Nanobody substitutions against the archaeal ribosomal protein eL33

The target is the large ribosomal subunit protein eL33 from Archaea, and the binder is a nanobody. Residues are numbered sequentially along each chain.

Target sequence: MNKLELIGKKGIIANYRRGRHTVHPKHCILVFSGITTRKDANKLIGRTVVWYSSSGKELKGKISRAHGNSGAVRAHFKKKGVPGQALGQKITIIK

Starting nanobody: QVQLQESGGGLVQAGGSLRLSCAASGNLSNVLLEGWYRQAPGKERELVAGIFPGGEIDYADSVKGRFTISRDNAKNTVYLQMNSLKPEDTAVYYCAVFRLLDPATGEFRVYWGQGTQVTVSS

Folding the sequences together gives this model.
């Protein structure tokens, strides 16, 4: 899977990452329909993803590492992070 | 804890059509997405089509315009309508459910069916 094949790939925002006593809304777990192994998840590191709000606002994030062995990844998002309404919604790789 | 049963595979001539069904049962809470995958002999399993909660769909480029994924929520069944079949579509087809097991850690699991053979003769 090369960089061009990844653009447009669709996934879902599974949840926030959590600390002991806090929720980190900038840090999320993502799952992509075509990525089901850690080997393939590692190929996503460094990619930029976007979530669009219902009003069309963009929120961008960057995939930082694989999460677990079943293809999930961790991503860091800009601004105030992912709002609660975005959990369970689509995410797209844009570069 | 999720059971998936595919059906509808078989032998068909090139240009023909088949409709695959995937009936899901068991604990279906927190499903993140559902999809069809295929594996030809000697090749890795690949995405064919995925369907997200809310209805958005992701097709592999090789099947766009020929295959249609759909879902019957009342029956917990996902379908794959395959038209204009080609010999290169020959594979075992698997349905899959991605389910969030632990919201706090983000742990999820992919549950797979047993597969159904699709063979497209030239």
């Amino acid at each position: 899977m090369n960089k061009l094949e990844l653009i447009g790939k669709k996934g879902i925002i599974a949840n926030y990452r959590r600390g002991r006593h806090t929720v980190h809304p900038k840090h999320c777990i993502l799952v992509f329909s075509g990525i089901t192994t850690r080997k393939d998840a590692n190929k996503l590191i460094g990619r930029t993803v976007v979530w669009y709000s219902s009003s069309g606002k963009e929120l961008k994030g960057k995939i930082s590492r694989a999460h677990g062995n079943s293809g999930a990844v961790r991503a860091h998002f800009k601004k105030k992070g992912v709002p609660g309404q975005a959990l369970g919604q689509k995410i797209t790789i844009i570069k | 804890q999720v059971q998936l049963q595919e059906s509808g595979g078989g032998l068909v001539q090139a240009g023909g059509s088949l409709r695959l069904s995937c009936a899901a049962s068991g604990n279906l809470s927190n499903v993140l997405l559902e999809g069809w995958y295929r594996q030809a002999p000697g090749k890795e399993r690949e995405l064919v089509a995925g369907i997200f909660p809310g209805g958005e769909i992701d097709y592999a480029d090789s099947v766009k315009g020929r295959f249609t994924i759909s879902r019957d929520n009342a029956k917990n069944t996902v379908y794959l309508q395959m038209n204009s079949l080609k010999p290169e579509d020959t594979a075992v087809y698997y349905c899959a459910v991605f389910r969030l097991l632990d919201p706090a850690t983000g742990e999820f699991r992919v549950y797979w069916g047993q597969g159904t053979q699709v063979t497209v003769s030239s």

Every structure and every change in binding described here was predicted by computation, not measured.

Arg109 sits in the nanobody's CDR3 and has no steady contact with the target. Assume Arg109→Lys were introduced. Is binding to the target predicted to drop?

No, it's predicted to stay about level, and the starting design remains the reference. Lys109 also lacks a steady target contact. Both side chains are positively charged, so the swap probably changes little.

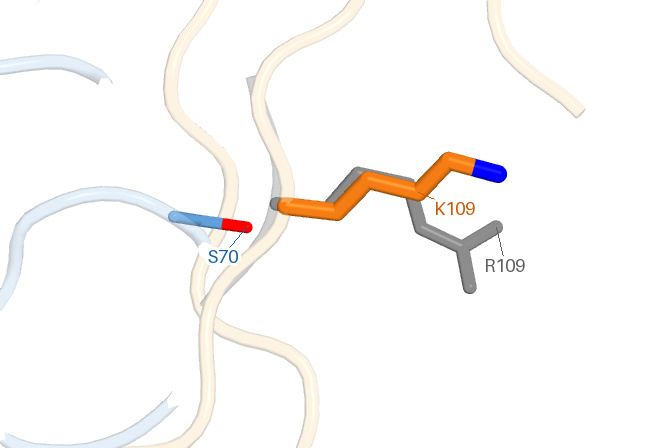
Arg109→Lys near target Ser70, with the old side chain in gray, the new one in orange and the target in blue. Only one of the repeated predictions is pictured each time, with dashes for its possible hydrogen bonds; a bond that most other predictions lack is treated as absent in the text.

Pro103, also in CDR3, makes a hydrogen bond to target Asn15 through its backbone. Evaluate Pro103→Ile: better binder, worse binder, or equivalent?

Worse binder, by prediction, so Pro103 stays. The mutant has no reliable modelled pose, leaving its new contacts unknown. Proline is unusually rigid, and losing that rigidity may unsettle the backbone that bonds to Asn15.

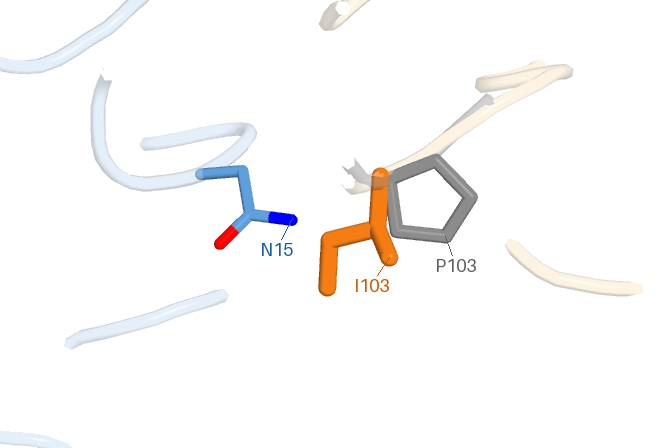
Pro103→Ile beside target Asn15, with the mutant laid onto the earlier design's pose.

Leu100 lies in CDR3 and only grazes target Ala14. What does Leu100→Val do to the strength of the complex?

It weakens it, according to the prediction, and the reference is unchanged. No trustworthy pose shows where Val100 goes. Valine is smaller than leucine, so it may fill the space near Ala14 less well.

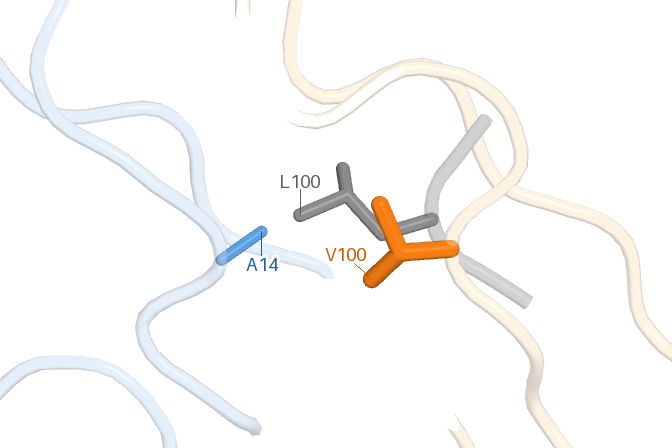
Leu100→Val beside target Ala14.

Pro53 is in CDR2, where it rests against target Ile12. Assume Pro53→Gly were introduced. Is binding to the target predicted to drop?

Yes, it's predicted to drop, and Pro53 is kept. The model gives no dependable placement for the mutant, but glycine has no side chain to offer Ile12. That loss of hydrophobic surface is a likely cause.

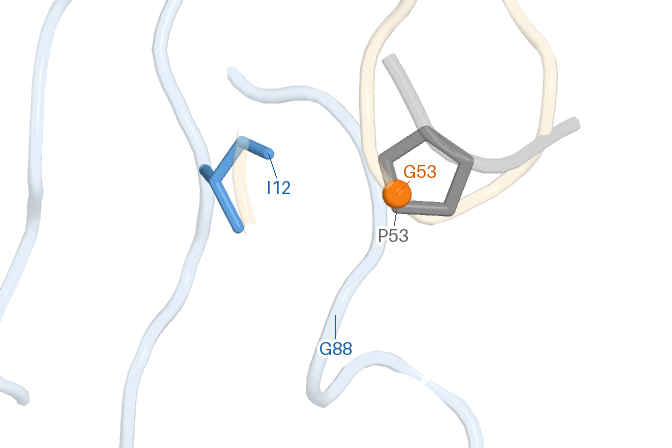
Pro53→Gly near target Ile12 and Gly88.

Asp58 in CDR2 hydrogen-bonds to target Ser33, while Gly106 in CDR3 lightly touches target Ile29 and His67. Evaluate Asp58→Phe + Gly106→Thr: better binder, worse binder, or equivalent?

Worse binder, the prediction says, and neither substitution is carried forward. There is no confident view of the new contacts. Phenylalanine's side chain can't replace the hydrogen bond to Ser33, which may contribute, but this double mutant can't show how much each substitution matters.

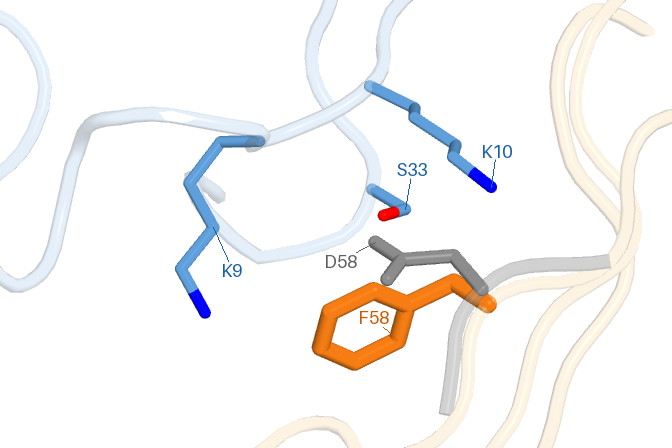
Asp58→Phe near target Lys9, Lys10 and Ser33, with the mutant laid onto the earlier design's pose.

Thr105 in CDR3 contacts target His67 through a backbone hydrogen bond; its side chain makes no clear contact of its own. What does Thr105→Asn do to the strength of the complex?

It is predicted to weaken it, so threonine stays in the reference. The mutant's pose is too uncertain to read. Since the known contact belongs to the backbone, the contacts alone don't explain why the side chain matters.

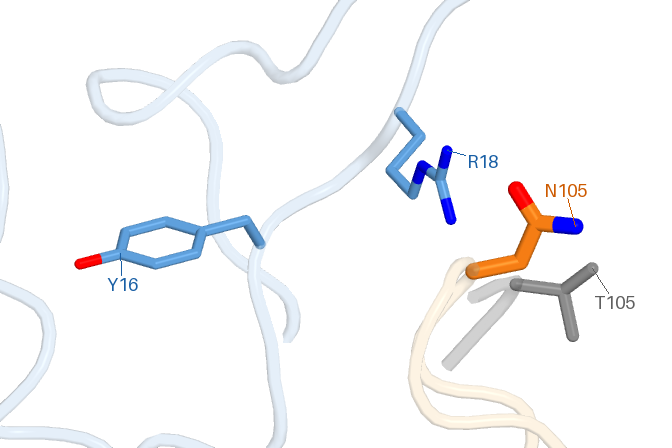
Thr105→Asn near target Tyr16 and Arg18.

Phe52 in CDR2 lays its aromatic side chain against target Lys10 and Gly11. Assume Phe52→Gln were introduced. Is binding to the target predicted to drop?

Yes, a drop is predicted, and Phe52 remains. How Gln52 would sit is unclear from the model. Glutamine is polar and has no aromatic ring, so it probably can't supply the same broad, greasy surface.

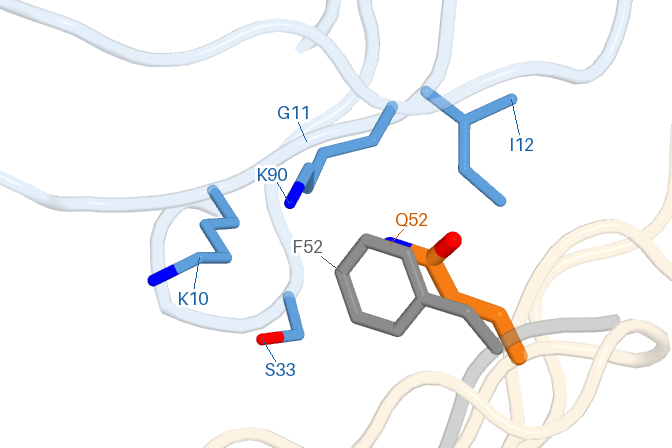
Phe52→Gln near target Lys10, Gly11, Ile12, Ser33 and Lys90.

Phe98 in CDR3 packs against target Val31 and Thr36. Evaluate Phe98→Leu: better binder, worse binder, or equivalent?

Worse binder, as predicted, and the reference keeps Phe98. The modelled pose of the mutant isn't reliable enough to give contacts. Leucine is still hydrophobic but smaller and not aromatic, which suggests that the ring itself is useful here.

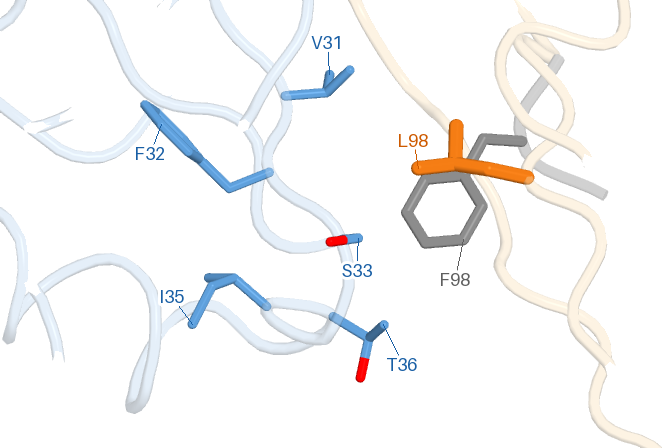
Phe98→Leu near target Val31, Phe32, Ser33, Ile35 and Thr36.

Phe108, another CDR3 aromatic, packs against target Val31, Ser70, Gly71 and Ala72. What does Phe108→Leu do to the strength of the complex?

It strengthens it, the prediction suggests, and Leu108 enters the reference. Leu108 still rests on Val31, Ser70 and Ala72, and its backbone now hydrogen-bonds to Ser70. Elsewhere, the nanobody's Leu32 loses its contact with target Ala14. The smaller side chain may simply fit better among these small residues.

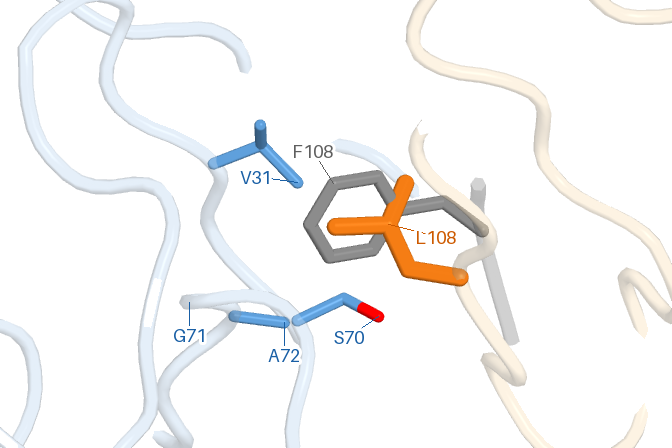
Phe108→Leu beside target Val31, Ser70, Gly71 and Ala72.

With Leu108 in place, Asp58 in CDR2 still hydrogen-bonds to target Ser33. Assume Asp58→Val were introduced. Is binding to the target predicted to drop?

Yes, and by a large margin in the prediction, so Asp58 stays. No firm contacts can be assigned to Val58. Its side chain is hydrophobic and can't hydrogen-bond to Ser33. Because this is a single substitution, it supports a need for a polar residue at position 58.

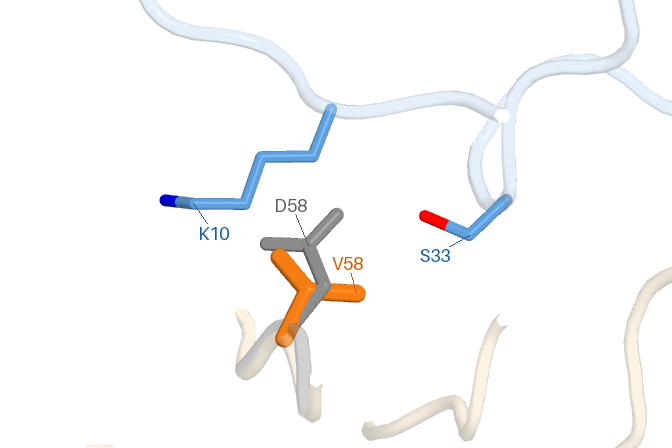
Asp58→Val near target Lys10 and Ser33, with the mutant laid onto the earlier design's pose.

Leu32 in CDR1 packs against target Ile12 and Val31, two hydrophobic residues. Evaluate Leu32→Asn: better binder, worse binder, or equivalent?

Much the worse binder, by prediction, and the reference holds on to Leu32. The mutant's contacts can't be read with confidence. Asparagine places a polar group where the target offers hydrophobic side chains, a likely mismatch.

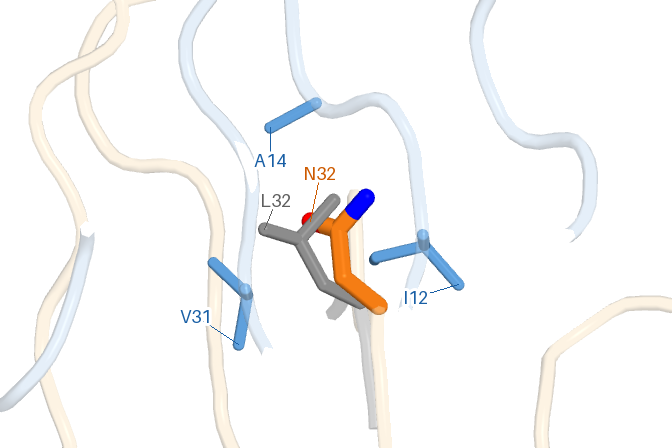
Leu32→Asn near target Ile12, Ala14 and Val31.

Leu32 can also be changed together with Phe52, which now packs against target Lys10, Gly11 and Ile12. What does Leu32→Tyr + Phe52→Leu do to the strength of the complex?

It is predicted to weaken it, and neither substitution is kept. The nanobody is modelled in a different pose: Tyr32 packs on target Val50, Tyr52, Glu58 and Ile94 and hydrogen-bonds to Glu58, while Leu52 only skims Glu58 and Lys60. The original contacts of both residues are gone, but the separate effects can't be untangled.

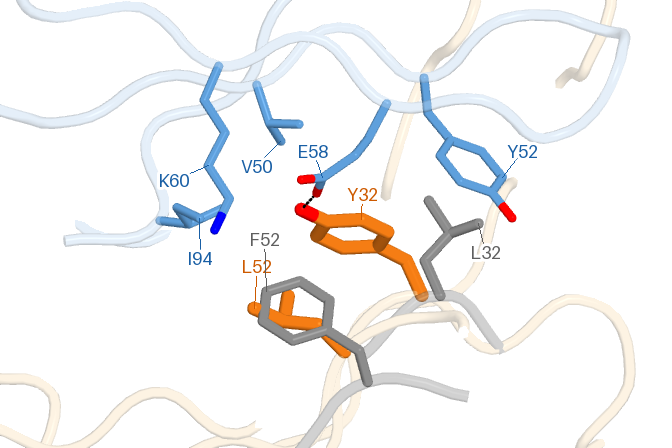
Leu32→Tyr + Phe52→Leu near target Val50, Tyr52, Glu58, Lys60 and Ile94, with the old binder laid onto the new pose.

Gly106 in CDR3 lightly touches target Ile29 and His67. Assume Gly106→Tyr were introduced. Is binding to the target predicted to drop?

Yes, binding is predicted to fall, and glycine stays. Tyr106 does gain packing against target Asn15, Arg18 and Ile29, yet the backbone hydrogen bond from the nanobody's Pro103 to Asn15 disappears. The bulky side chain may disturb the loop more than its new contacts repay.

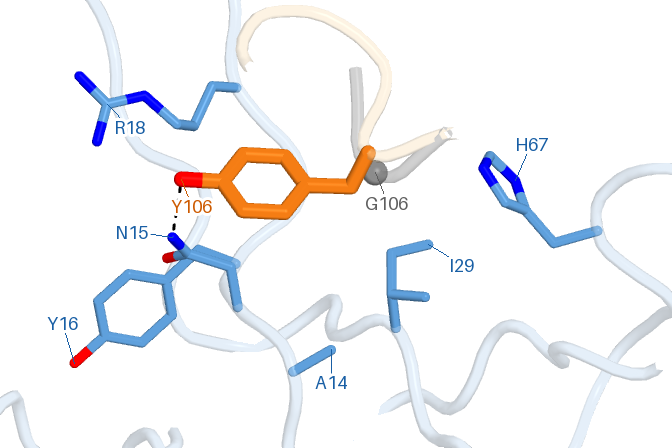
Gly106→Tyr near target Ala14, Asn15, Tyr16, Arg18, Ile29 and His67.

Leu100 in CDR3 still makes only a glancing contact with target Ala14. Evaluate Leu100→Phe: better binder, worse binder, or equivalent?

Worse binder, the prediction indicates, so Leu100 remains. Phe100 packs on target Ala14 and Asn15, but the backbone hydrogen bond from Leu108 to target Ser70 is lost. With smaller valine also predicted to be worse, leucine's intermediate size may be what suits this spot.

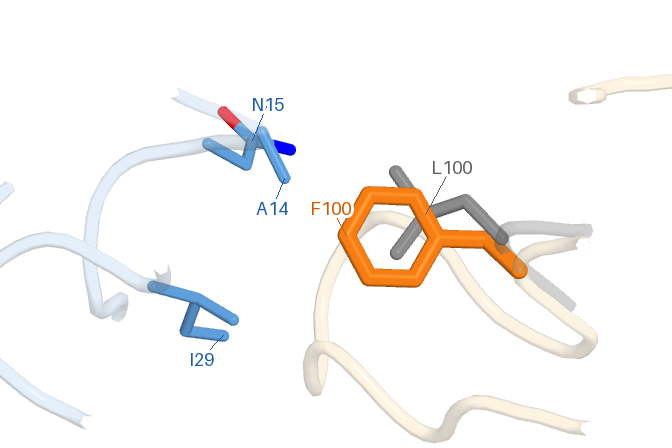
Leu100→Phe near target Ala14, Asn15 and Ile29.

Pro53 in CDR2 continues to rest against target Ile12. What does Pro53→Val do to the strength of the complex?

It is predicted to strengthen it, and Val53 joins Leu108 in the reference. Val53 itself touches target Ile12 and Gly88 only lightly, while neighboring Phe52 gains packing against target Ser33. Valine retains hydrophobic surface that glycine lacks, though this doesn't fully explain why it should outdo proline.

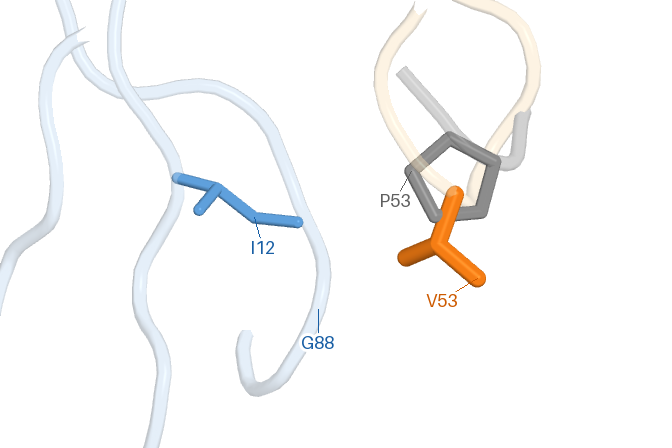
Pro53→Val near target Ile12 and Gly88.

Glu56 in CDR2 forms salt bridges with target Lys10 and Lys90 and packs on Lys90. In CDR3, Leu108 packs on target Val31, Ser70 and Ala72, with a backbone hydrogen bond to Ser70. Assume Glu56→Asp + Leu108→Val were introduced. Is binding to the target predicted to drop?

No, it's predicted to rise, and both substitutions are carried forward. Asp56 barely reaches Lys90, and the salt bridges are no longer seen. Val108 packs on Val31 and Ala72 and keeps the backbone bond to Ser70. Around it, the nanobody's Leu32 gains packing on target Ile12, Leu100 on Asn15 and Val110 on Ser70. These gains may outweigh the lost salt bridges, but the pair doesn't reveal which substitution helps.

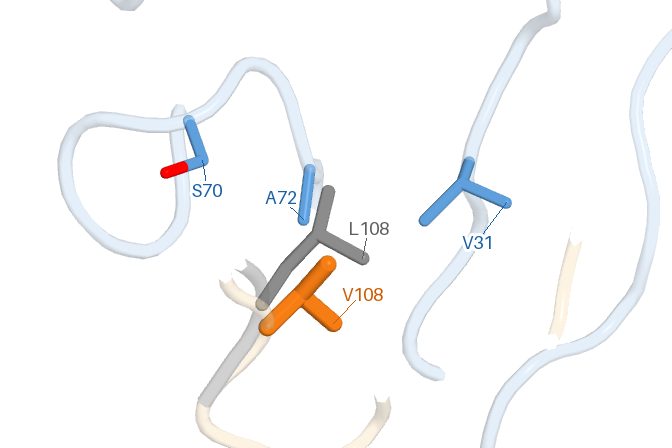
Leu108→Val near target Val31, Ser70 and Ala72.

In this updated reference, Leu32 in CDR1 packs on target Ile12, Ala14 and Val31. Evaluate Leu32→Phe: better binder, worse binder, or equivalent?

A far worse binder, by prediction, and Leu32 is retained. Phe32 keeps its packing on Ile12 and Val31 but loses Ala14. Phenylalanine is hydrophobic too, so greasiness alone isn't enough; its larger, flat ring is probably a poor fit.

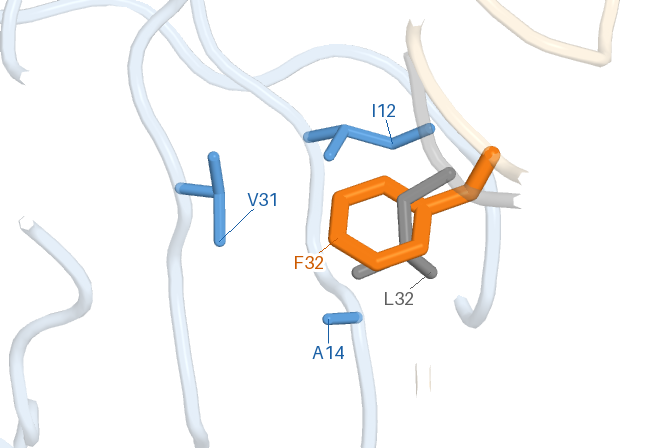
Leu32→Phe near target Ile12, Ala14 and Val31.

Arg109 in CDR3 now brushes against target Ser70. What does Arg109→Lys do to the strength of the complex in this changed setting?

Nothing notable, the prediction says, and arginine stays. Lys109 brushes Ser70 in the same way. The positive charge is preserved, which fits the similar result for this substitution in the starting design.

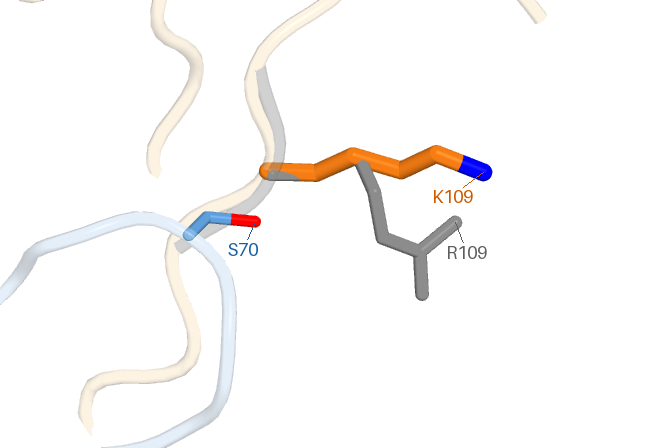
Arg109→Lys near target Ser70.

The overall best design is therefore the reference carrying Pro53→Val, Glu56→Asp and Phe108→Val. It is predicted to bind far better than the starting nanobody, although its modelled interface is only moderately confident.

Final nanobody: QVQLQESGGGLVQAGGSLRLSCAASGNLSNVLLEGWYRQAPGKERELVAGIFVGGDIDYADSVKGRFTISRDNAKNTVYLQMNSLKPEDTAVYYCAVFRLLDPATGEVRVYWGQGTQVTVSS

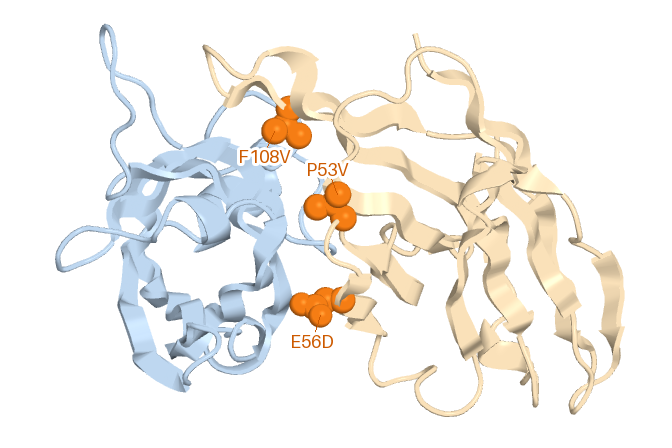
The whole final complex, with the target in pale blue, the binder in pale orange and the side chains that differ from the start as orange spheres.

What does this target want from a binder? The predictions favor a hydrophobic center with well-matched shapes. Leu32 covers target Ile12, Ala14 and Val31, and it tolerates little change: asparagine and phenylalanine are both predicted to be far worse, and tyrosine is predicted to be worse alongside a second substitution. Nearby, Phe98 and Phe52 appear to need their aromatic rings, since leucine at 98 and glutamine at 52 are both predicted to weaken binding.

Bigger isn't always better. At position 108, beside target Val31, Ser70 and Ala72, leucine is favored over phenylalanine, and valine is acceptable within an improved pair. Position 53 favors valine over proline, and glycine is worse than proline. Position 100 favors leucine over both smaller valine and larger phenylalanine.

Polar contacts matter at the edge of this patch. Asp58 should stay able to hydrogen-bond with target Ser33; valine there is predicted to be costly. An acid at position 56 faces target Lys10 and Lys90, but the shorter aspartate was tested only with a change at 108, so its own value remains open. At 109, arginine and lysine look interchangeable.

The CDR3 stretch from 103 to 106 calls for restraint. Its backbone bonds to target Asn15, Arg18 and His67 in the final model, and the predictions favor keeping Pro103, Thr105 and Gly106. Tyrosine at 106 adds contacts yet is predicted to weaken binding; threonine there was tested only alongside a change at 58. Overall, the predictions favor avoiding polar side chains against the hydrophobic center and bulky replacements at positions 100 and 106. They also warn against counting contacts alone, because a mutant that touches more of the target is not always predicted to bind it more tightly.